Q: How does an antibody grip a site where acidic side chains surround small hydrophobic patches, spread over strands, loops and a helix? The target is a HicB-like antitoxin domain-containing protein from Hyphomicrobiales, and the binder is an antibody Fv.

Target: MEYTYQAKLESDPDGGFIVTFPDVPEAITAGENRAEALENAVEALGLALRSYPMRGLPLPMPQQYKDLVEVTVDAWNALKLAVVEAFNEANITKTELAHRLGKKETEARRILDPNYPTKLQTLEQALSVLGKQVVITIKDAA

Starting design: VH: QITLKESGPTLVKPTQTLTLTCTVSGFSLAYFFIHWIRQPPGKALEWLGVILSPIRKLYNAAFMSRLTITKDNSKNQVVLTMNNMDPVDTATYYCARAKNLGRPPDYWGQGTLVTVSS VL: DIQMTQSPSSLSASVGDRVTITCKASQDVALFLAWYQQKPGKAPKLLIYDIYSRFTGVPDRFSGSGYGTDFTFTISSLQPEDIATYFCQQSDGGKPTFGQGTKLEIK

Modelled complex:
Amino acid sequence: MEYTYQAKLESDPDGGFIVTFPDVPEAITAGENRAEALENAVEALGLALRSYPMRGLPLPMPQQYKDLVEVTVDAWNALKLAVVEAFNEANITKTELAHRLGKKETEARRILDPNYPTKLQTLEQALSVLGKQVVITIKDAA
Amino acid sequence: QITLKESGPTLVKPTQTLTLTCTVSGFSLAYFFIHWIRQPPGKALEWLGVILSPIRKLYNAAFMSRLTITKDNSKNQVVLTMNNMDPVDTATYYCARAKNLGRPPDYWGQGTLVTVSS
Amino acid sequence: DIQMTQSPSSLSASVGDRVTITCKASQDVALFLAWYQQKPGKAPKLLIYDIYSRFTGVPDRFSGSGYGTDFTFTISSLQPEDIATYFCQQSDGGKPTFGQGTKLEIK
């Protein structure tokens, strides 16, 4: 599970950029330079993607485009989205998730709520009981 | 210091066109969404529209037939034009900025009261 | 359009009291829920965004919570400078709508 989408950077003569995502139309931002624009794009992407499970919709399918830049969400958004996706894939109840975690159903609802600021450790535990292992890869920044 | 300031006429007659200018400083206008929002006396705020660029703007459907928002980055100005004003359009008009479309406006101008009467 | 309904329309409380204001959306607004403070004759000031997050410089006595369509704004210990009108805002789809406001007065 990797939450990477291609972004279009529209440059201007002053060196700034407007950033859009062909596959995630809700994610629109800008920056005064490339680094700032990409930083803002990570935030805008994470915000937009979390709105999909809130509406009961599947995440947009990332497509390949010529000459666009890849943008990956931050670690917290990646783990939160992964928990929601893994739960849907497991086809179990929220009560069953709570049982596997040794927690109350209200805690399982919070873990599955894209808006709730669940701690990273708890997100990792949820992925584990859903049969997922977290692997962290560090790359040079683009 | 981030600032936005609305300017324009404070009194408009019915049927006339209102033009308001939002002048900004302390940030690069080209890379921020600018919202126009109004507040009738004693009533809730009403969103009018938002602009990032000439091709990236949205209007409230209730006003879109008489509303135009334009942006001049070289002058640090966003202009609201609203045709066919009516006494019910009497309100304080605000401009406000936002970093992304999904974020609420963070910095607002002080507002300008526009009265529409004969 | 998404309608935002606030409760109560006004309230009075004493300094040090816990104050709670609620906001109900006509449909799920995902995480796009904010709270503003507006003093008479002044522009709104952003307090809370993304349901839970305090904006820069906002004291920690201000907090937000909520789920689905039901949202709550809390002042944990009311201060004299908190006299204002408070309202919620949703911005789902990039088209904000606002609650009608709650006027807060101090006894």
């Amino acid at each position: 599970m990797e939450y990477t989408y291609q972004a279009k950077l529209e440059s201007d003569p002053d060196g700034g950029f407007i950033v859009t995502f062909p596959d995630v139309p809700e994610a629109i931002t800008a920056g005064e330079n490339r680094a700032e624009a990409l930083e803002n794009a990570v935030e805008a992407l994470g915000l937009a993607l979390r709105s999909y499970p809130m509406r009961g919709l599947p995440l947009p399918m990332p497509q390949q485009y010529k000459d666009l830049v890849e943008v990956t969400v931050d670690a917290w958004n990646a783990l939160k989205l992964a928990v929601v996706e893994a739960f849907n894939e497991a086809n179990i109840t929220k009560t069953e998730l709570a049982h596997r975690l040794g927690k109350k159903e209200t805690e399982a609802r919070r873990i599955l709520d894209p808006n709730y600021p669940t701690k990273l450790q708890t997100l990792e535990q949820a992925l584990s009981v859903l049969g997922k292992q977290v692997v962290i890869t560090i790359k040079d920044a683009a | 210091q981030i600032t936005l300031k609305e300017s324009g006429p404070t009194l408009v007659k019915p049927t006339q066109t209102l033009t308001l200018t939002c002048t900004v400083s302390g940030f690069s206008l080209a890379y921020f969404f600018i919202h126009w929002i109004r507040q009738p006396p004693g009533k809730a705020l009403e969103w009018l529209g938002v602009i990032l660029s000439p091709i990236r703007k949205l209007y409230n459907a209730a006003f879109m037939s008489r509303l135009t928002i334009t942006k001049d980055n070289s002058k640090n100005q966003v202009v609201l034009t609203m045709n066919n004003m009516d006494p019910v359009d009497t309100a304080t008009y605000y401009c406000a900025r936002a970093k992304n479309l999904g974020r609420p406006p963070d910095y607002w101008g002080q507002g300008t009261l526009v009265t529409v009467s004969s | 359009d998404i309608q935002m309904t606030q409760s109560p329309s006004s309230l009075s409380a004493s300094v040090g009291d816990r104050v709670t204001i609620t906001c109900k959306a006509s449909q799920d607004v995902a995480l796009f829920l904010a709270w503003y403070q507006q003093k008479p004759g002044k522009a709104p000031k952003l307090l809370i965004y993304d349901i839970y997050s305090r904006f820069t410089g906002v004291p920690d006595r201000f907090s937000g919570s909520g789920y689905g369509t039901d949202f709550t704004f809390t002042i944990s210990s009311l201060q004299p400078e908190d006299i204002a009108t408070y309202f919620c805002q949703q911005s789902d789809g990039g088209k904000p709508t606002f609650g009608q406001g709650t006027k807060l007065e101090i006894k």

A: It has to cover nonpolar surface without burying charges that lack partners. Every structure and binding effect discussed here is computed, not measured. H: and L: mark the binder's heavy and light chains, unprefixed residues are the target's, and numbering is sequential along each chain.

At the start, the first two heavy-chain loops meet the strands, while CDR-H3 and the light chain meet the helix. Salt bridges join H:R56 to E10, H:R103 to E43 and L:D92 to R55.

Q: What does the mutant H:Y31->F/L:D92->E do?

A: Predicted binding is reduced. H:Y31 loses the hydroxyl available for its hydrogen bond to D12, and the acid facing R55 grows longer. The mutant cannot be placed reliably on the target, so its contacts are unknown, and neither replacement can be blamed alone.

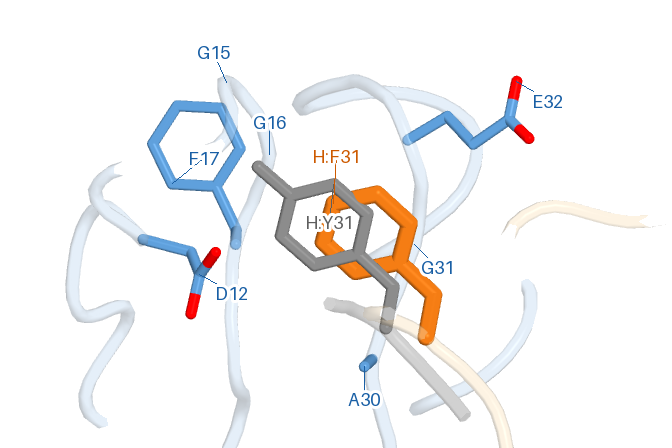
H:Y31->F near D12, F17 and E32, with the old side chain gray, the new one orange and target residues blue. Throughout, dashed lines are the polar contacts of just the one model drawn; a bond that most other predictions lack is treated as absent in the text.

Q: And L:D50->L/L:D92->R?

A: This pair also reduces predicted binding. L:D50 only grazes L47, whereas L:D92 pairs with R55. An arginine there might repel R55, but the modelled complex is too uncertain to show it.

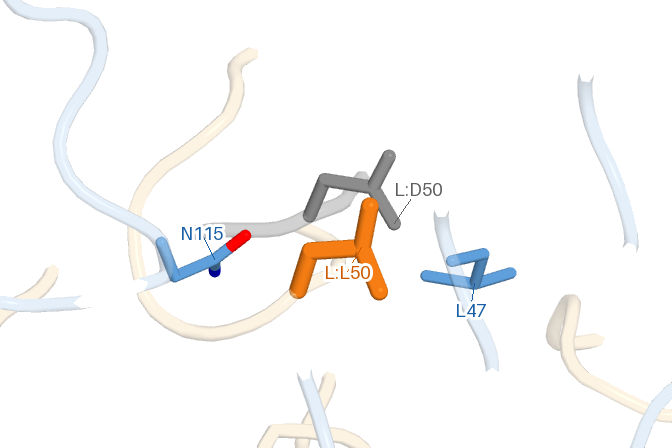
L:D50->L beside L47 and N115.

Q: How does H:L52->Y fare?

A: Predicted binding is reduced. The CDR-H2 leucine rests against I18 on a strand. Tyrosine may be too bulky for that spot, although there is no dependable structure to confirm this.

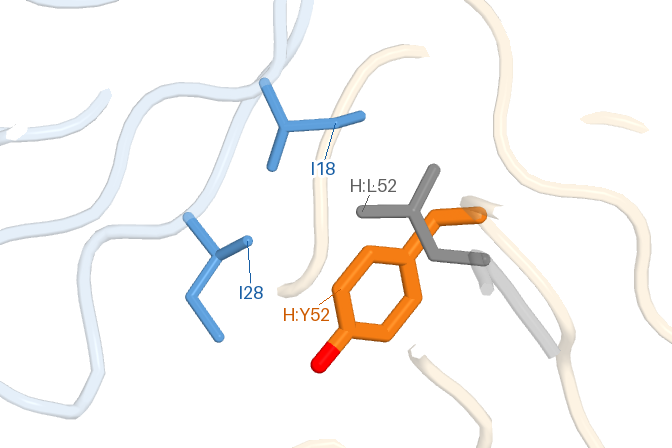
H:L52->Y with I18 and I28.

Q: What about H:F33->M?

A: Predicted binding is greatly reduced. The CDR-H1 phenylalanine lies against I28, and with methionine no clear binding arrangement emerges. A flat, rigid ring probably covers this strand surface better than a flexible chain.

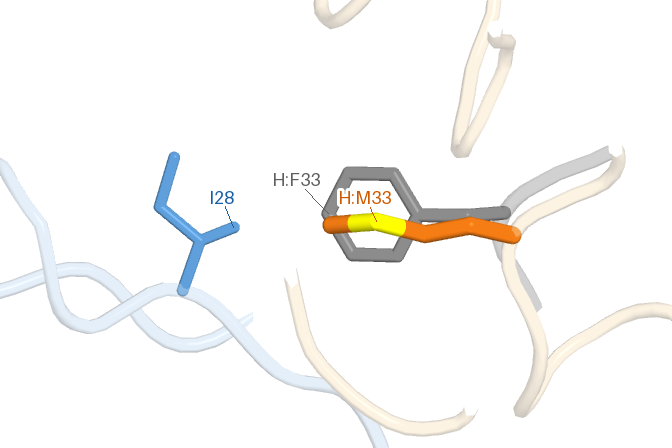
H:F33->M next to I28.

Q: What happens with H:Y31->I/L:A30->Y?

A: It reduces predicted binding. H:I31 keeps the tyrosine's contacts with A30, G31 and E32 but not those with D12, G16 and F17. L:Y30 touches M54, as alanine does, but loses S51. The backbone hydrogen bond from H:K99 to T29 also disappears, suggesting a wider disturbance.

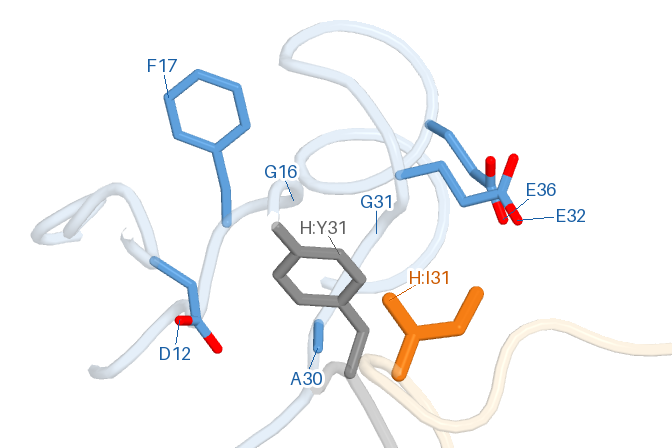
H:Y31->I among D12, A30, G31 and E32.

Q: And H:G102->L?

A: Predicted binding is greatly improved, and this becomes the best design so far. Glycine at this CDR-H3 position hardly reaches L47, whereas leucine fits against E26 and A48. It plausibly fills a gap between a target loop and the helix, burying nonpolar surface. L:D28 also gains a salt bridge to R55 as light-chain contacts rearrange.

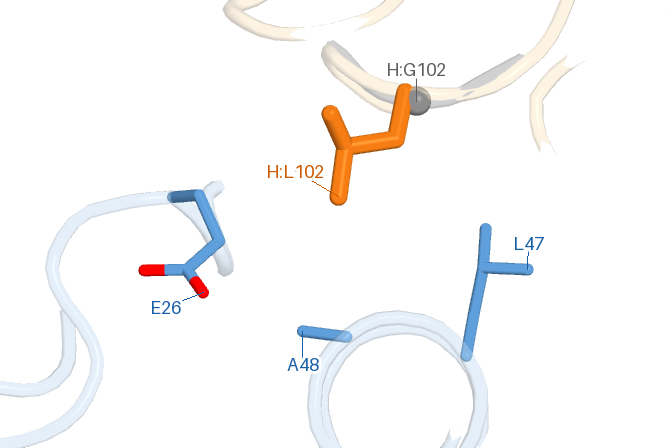
H:G102->L with E26, L47 and A48.

Q: On that background, what does H:L102->T/L:D92->T do?

A: It sharply reduces predicted binding. H:T102 merely brushes E26 and L47, and L:T92 makes no lasting target contact. The leucine's packing and the aspartate's salt bridge to R55 vanish together, so their costs cannot be separated.

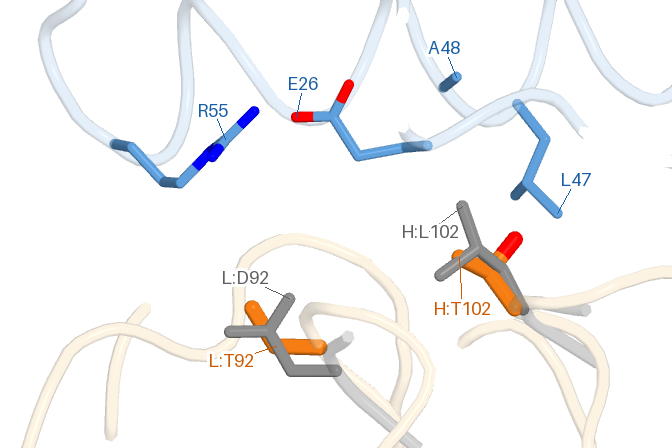
H:L102->T/L:D92->T with E26, L47, A48 and R55.

Q: How about L:L31->Y/L:F32->I?

A: Predicted binding is essentially unchanged. In CDR-L1, L:Y31 trades the leucine's contacts with L47, S51, M54 and N115 for R55, while L:I32 keeps L47 but loses S51. New heavy-chain contacts with D12 and E32 may compensate. Neither replacement is kept.

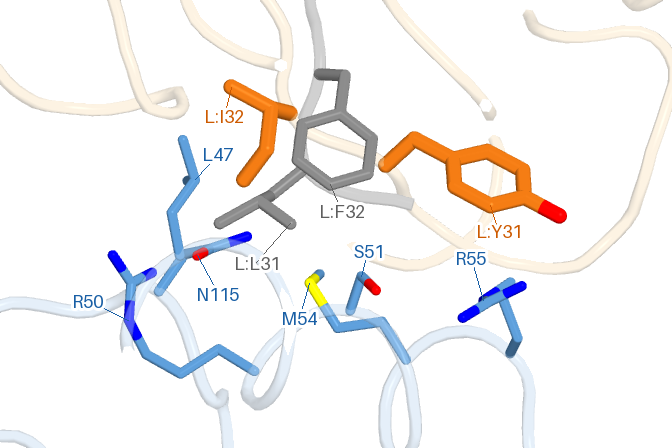
L:L31->Y/L:F32->I near L47, S51, M54 and R55.

Q: What does L:I51->Q give?

A: It leaves predicted binding about the same and is not retained. The CDR-L2 isoleucine skims M54 and N115, and glutamine hydrogen-bonds to N115. Such a bond may do little more than replace one with water.

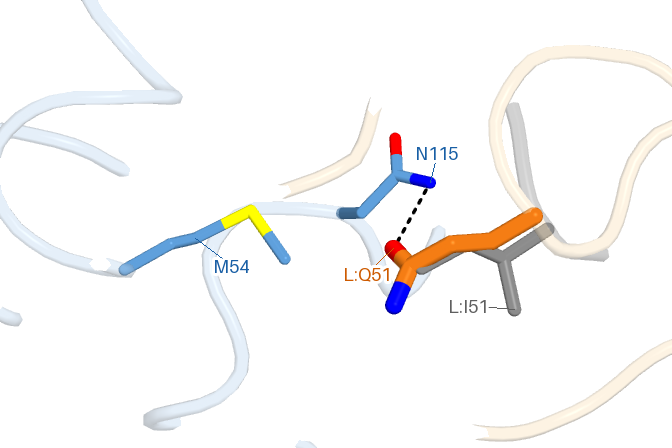
L:I51->Q beside M54 and N115.

Q: And L:L31->Y/L:D50->S?

A: Predicted binding is again roughly unchanged, so the best design so far stands. Here L:Y31 preserves the leucine's contacts, adds R50 and hydrogen-bonds to the backbone of L47. L:S50 bonds to N115 through its own backbone, just as aspartate does. A backbone bond between H:L101 and I28 is lost, perhaps offsetting the gains.

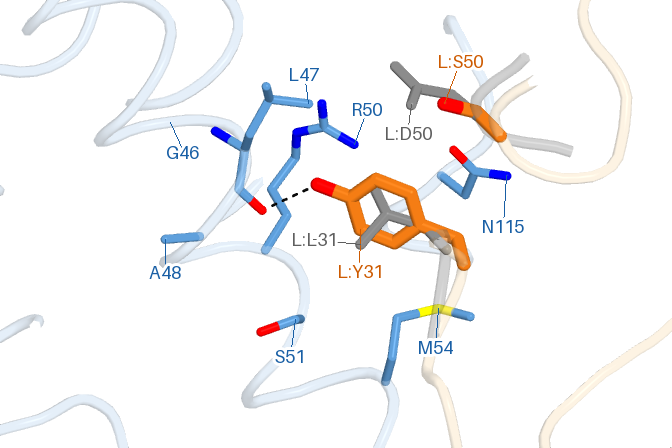
L:L31->Y/L:D50->S with L47, R50, M54 and N115.

Q: What comes of H:A30->F/H:F33->G?

A: A large reduction in predicted binding. H:F30 lies against G15 and E32, where alanine makes only glancing contact, but H:G33 gives up the ring's packing against I28, T29 and A30. Since methionine at H:F33 is also costly, losing that ring is the likelier cause.

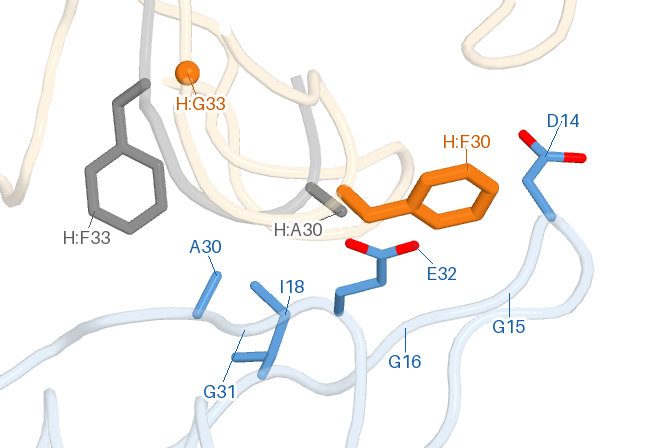
H:A30->F/H:F33->G near G15, I18, A30 and E32.

Q: What about H:A30->E/L:L31->V?

A: There is no appreciable change in predicted binding, and the pair is dropped. H:E30 brings negative charge close to D12 and D14, and L:V31 retains only S51 from the leucine's contacts. Both look unfavorable, so these contacts do not explain the tolerance, though new hydrogen bonds from H:Y31 to D12 and G16 may help.

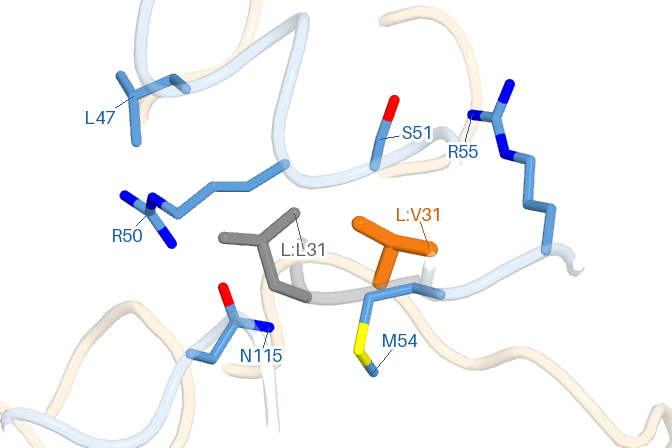
L:L31->V with L47, S51, M54 and N115.

Q: How does H:Y31->K/H:P54->A fare?

A: Predicted binding is improved, and both replacements enter the best design so far. Lysine keeps the tyrosine's current contacts with G31, E32 and E36, turning a hydrogen bond to E36 into a salt bridge. In CDR-H2, H:P54 simply touches D12, while alanine makes a backbone hydrogen bond to it, plausibly through the amide hydrogen that proline lacks. Framework residue H:K71 also gains a salt bridge to D14. Either replacement, or both, could be responsible.

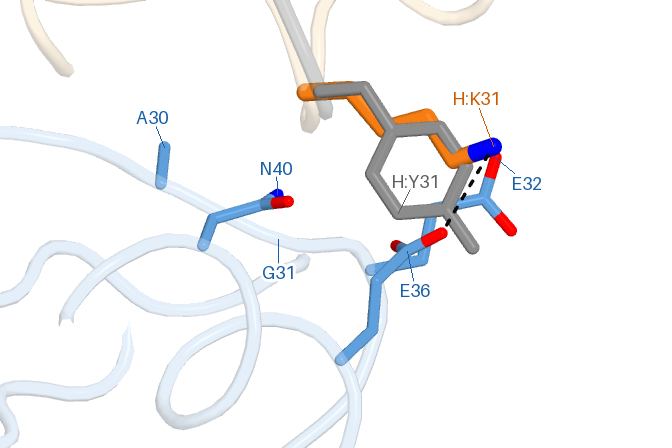
H:Y31->K near G31, E32 and E36.

Q: And H:N100->S?

A: Predicted binding is effectively unchanged, and asparagine stays. Serine in this CDR-H3 position holds on to T29 but loses A44, and the salt bridge from H:K99 to E43 goes too. Those contacts appear dispensable in this setting.

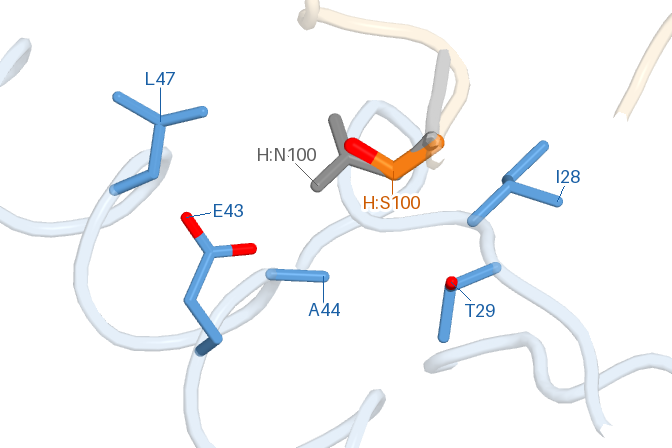
H:N100->S with T29, E43 and A44.

Q: What does H:R56->S/L:D92->W do?

A: It reduces predicted binding markedly. H:S56 loses the salt bridge to E10 and most of the contact with I18. L:W92 lies against E26, S51 and R55 but cannot pair charges as aspartate does. The added surface apparently fails to make up for what the charged residues supply.

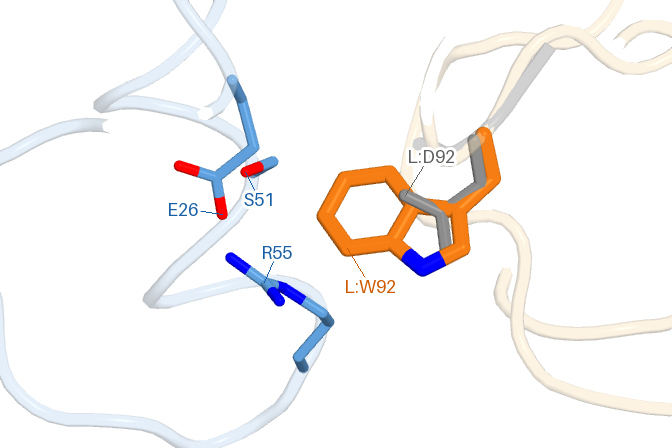
L:D92->W beside E26, S51 and R55.

Q: What about H:A30->L/L:A30->W?

A: Predicted binding is strongly reduced. Both larger residues keep the alanines' contacts, with H:L30 adding G15 and G16 and L:W30 adding M54. However, H:K71 loses its salt bridges to D12 and D14, and H:N73 its hydrogen bond to G15. The bulk may push the framework away from that acidic loop.

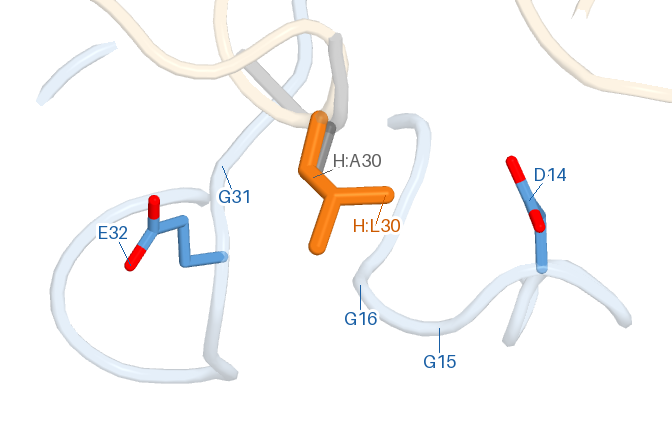
H:A30->L near D14, G15, G16 and E32.

Q: And H:K31->S/L:Y52->T?

A: This mutant improves predicted binding and is kept. Serine exchanges the lysine's packing and salt bridge for hydrogen bonds to E36 and the backbone of E32. In CDR-L2, threonine scarcely reaches N115, giving up the tyrosine's packing and its bonds to the backbone of N115 and Y116. H:L52 gains contact with I18. A compact polar residue may seat CDR-H1 better, but the contacts do not fully explain the gain, and neither replacement appears alone.

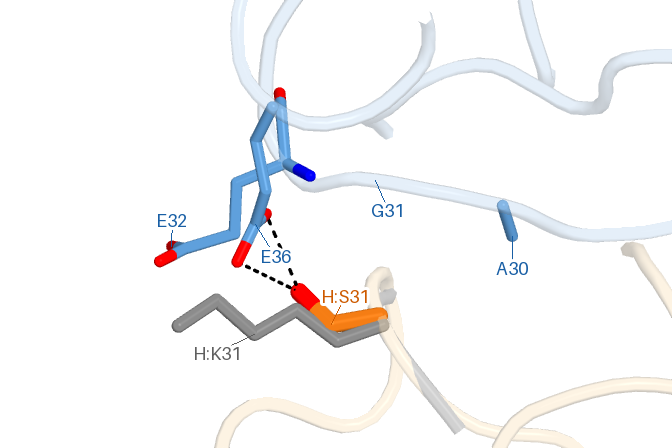
H:K31->S with G31, E32 and E36.

Q: Which design ranks highest overall?

A: The one carrying H:Y31->S/H:P54->A/H:G102->L/L:Y52->T. Its predicted binding is greatly improved over the start, and its interface is modelled with confidence.

Final design: VH: QITLKESGPTLVKPTQTLTLTCTVSGFSLASFFIHWIRQPPGKALEWLGVILSAIRKLYNAAFMSRLTITKDNSKNQVVLTMNNMDPVDTATYYCARAKNLLRPPDYWGQGTLVTVSS VL: DIQMTQSPSSLSASVGDRVTITCKASQDVALFLAWYQQKPGKAPKLLIYDITSRFTGVPDRFSGSGYGTDFTFTISSLQPEDIATYFCQQSDGGKPTFGQGTKLEIK

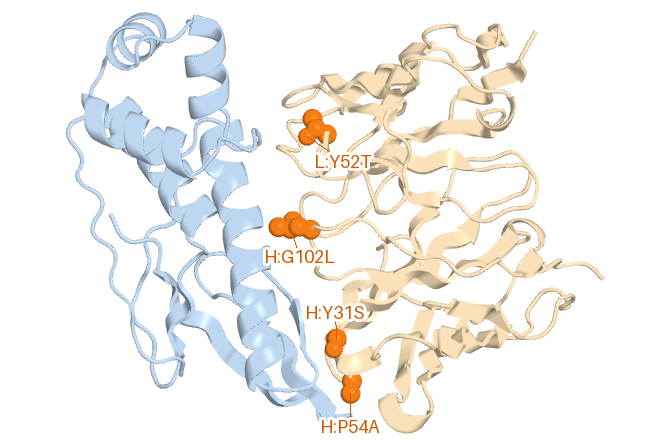
The whole final complex, with the target pale blue, the binder pale orange and side chains that differ from the start as orange spheres.

Q: So what does this target want from a binder?

A: The predictions favor hydrophobic anchors with complementary charges around them. Single replacements give the clearest support to a leucine at heavy position 102, against E26, L47 and A48, and to the ring of H:F33 on the strands around I28. Nearby, they prefer H:L52 to tyrosine.

The favored design pairs H:R56 with E10, H:K71 with D12 and D14, H:R103 with E43 and L:D92 with R55. Every mutant replacing L:D92 has reduced predicted binding, though each carries another change. Small residues that hydrogen-bond, H:S31 and H:A54, suit the acidic surface, also on evidence from pairs.

There is latitude at L:L31, L:I51 and H:N100. The predictions argue against removing the anchors, giving up the E10 and R55 salt bridges together, or putting bulky hydrophobic residues at H:A30 and L:A30, where extra local contact comes with losses elsewhere in the paired mutants.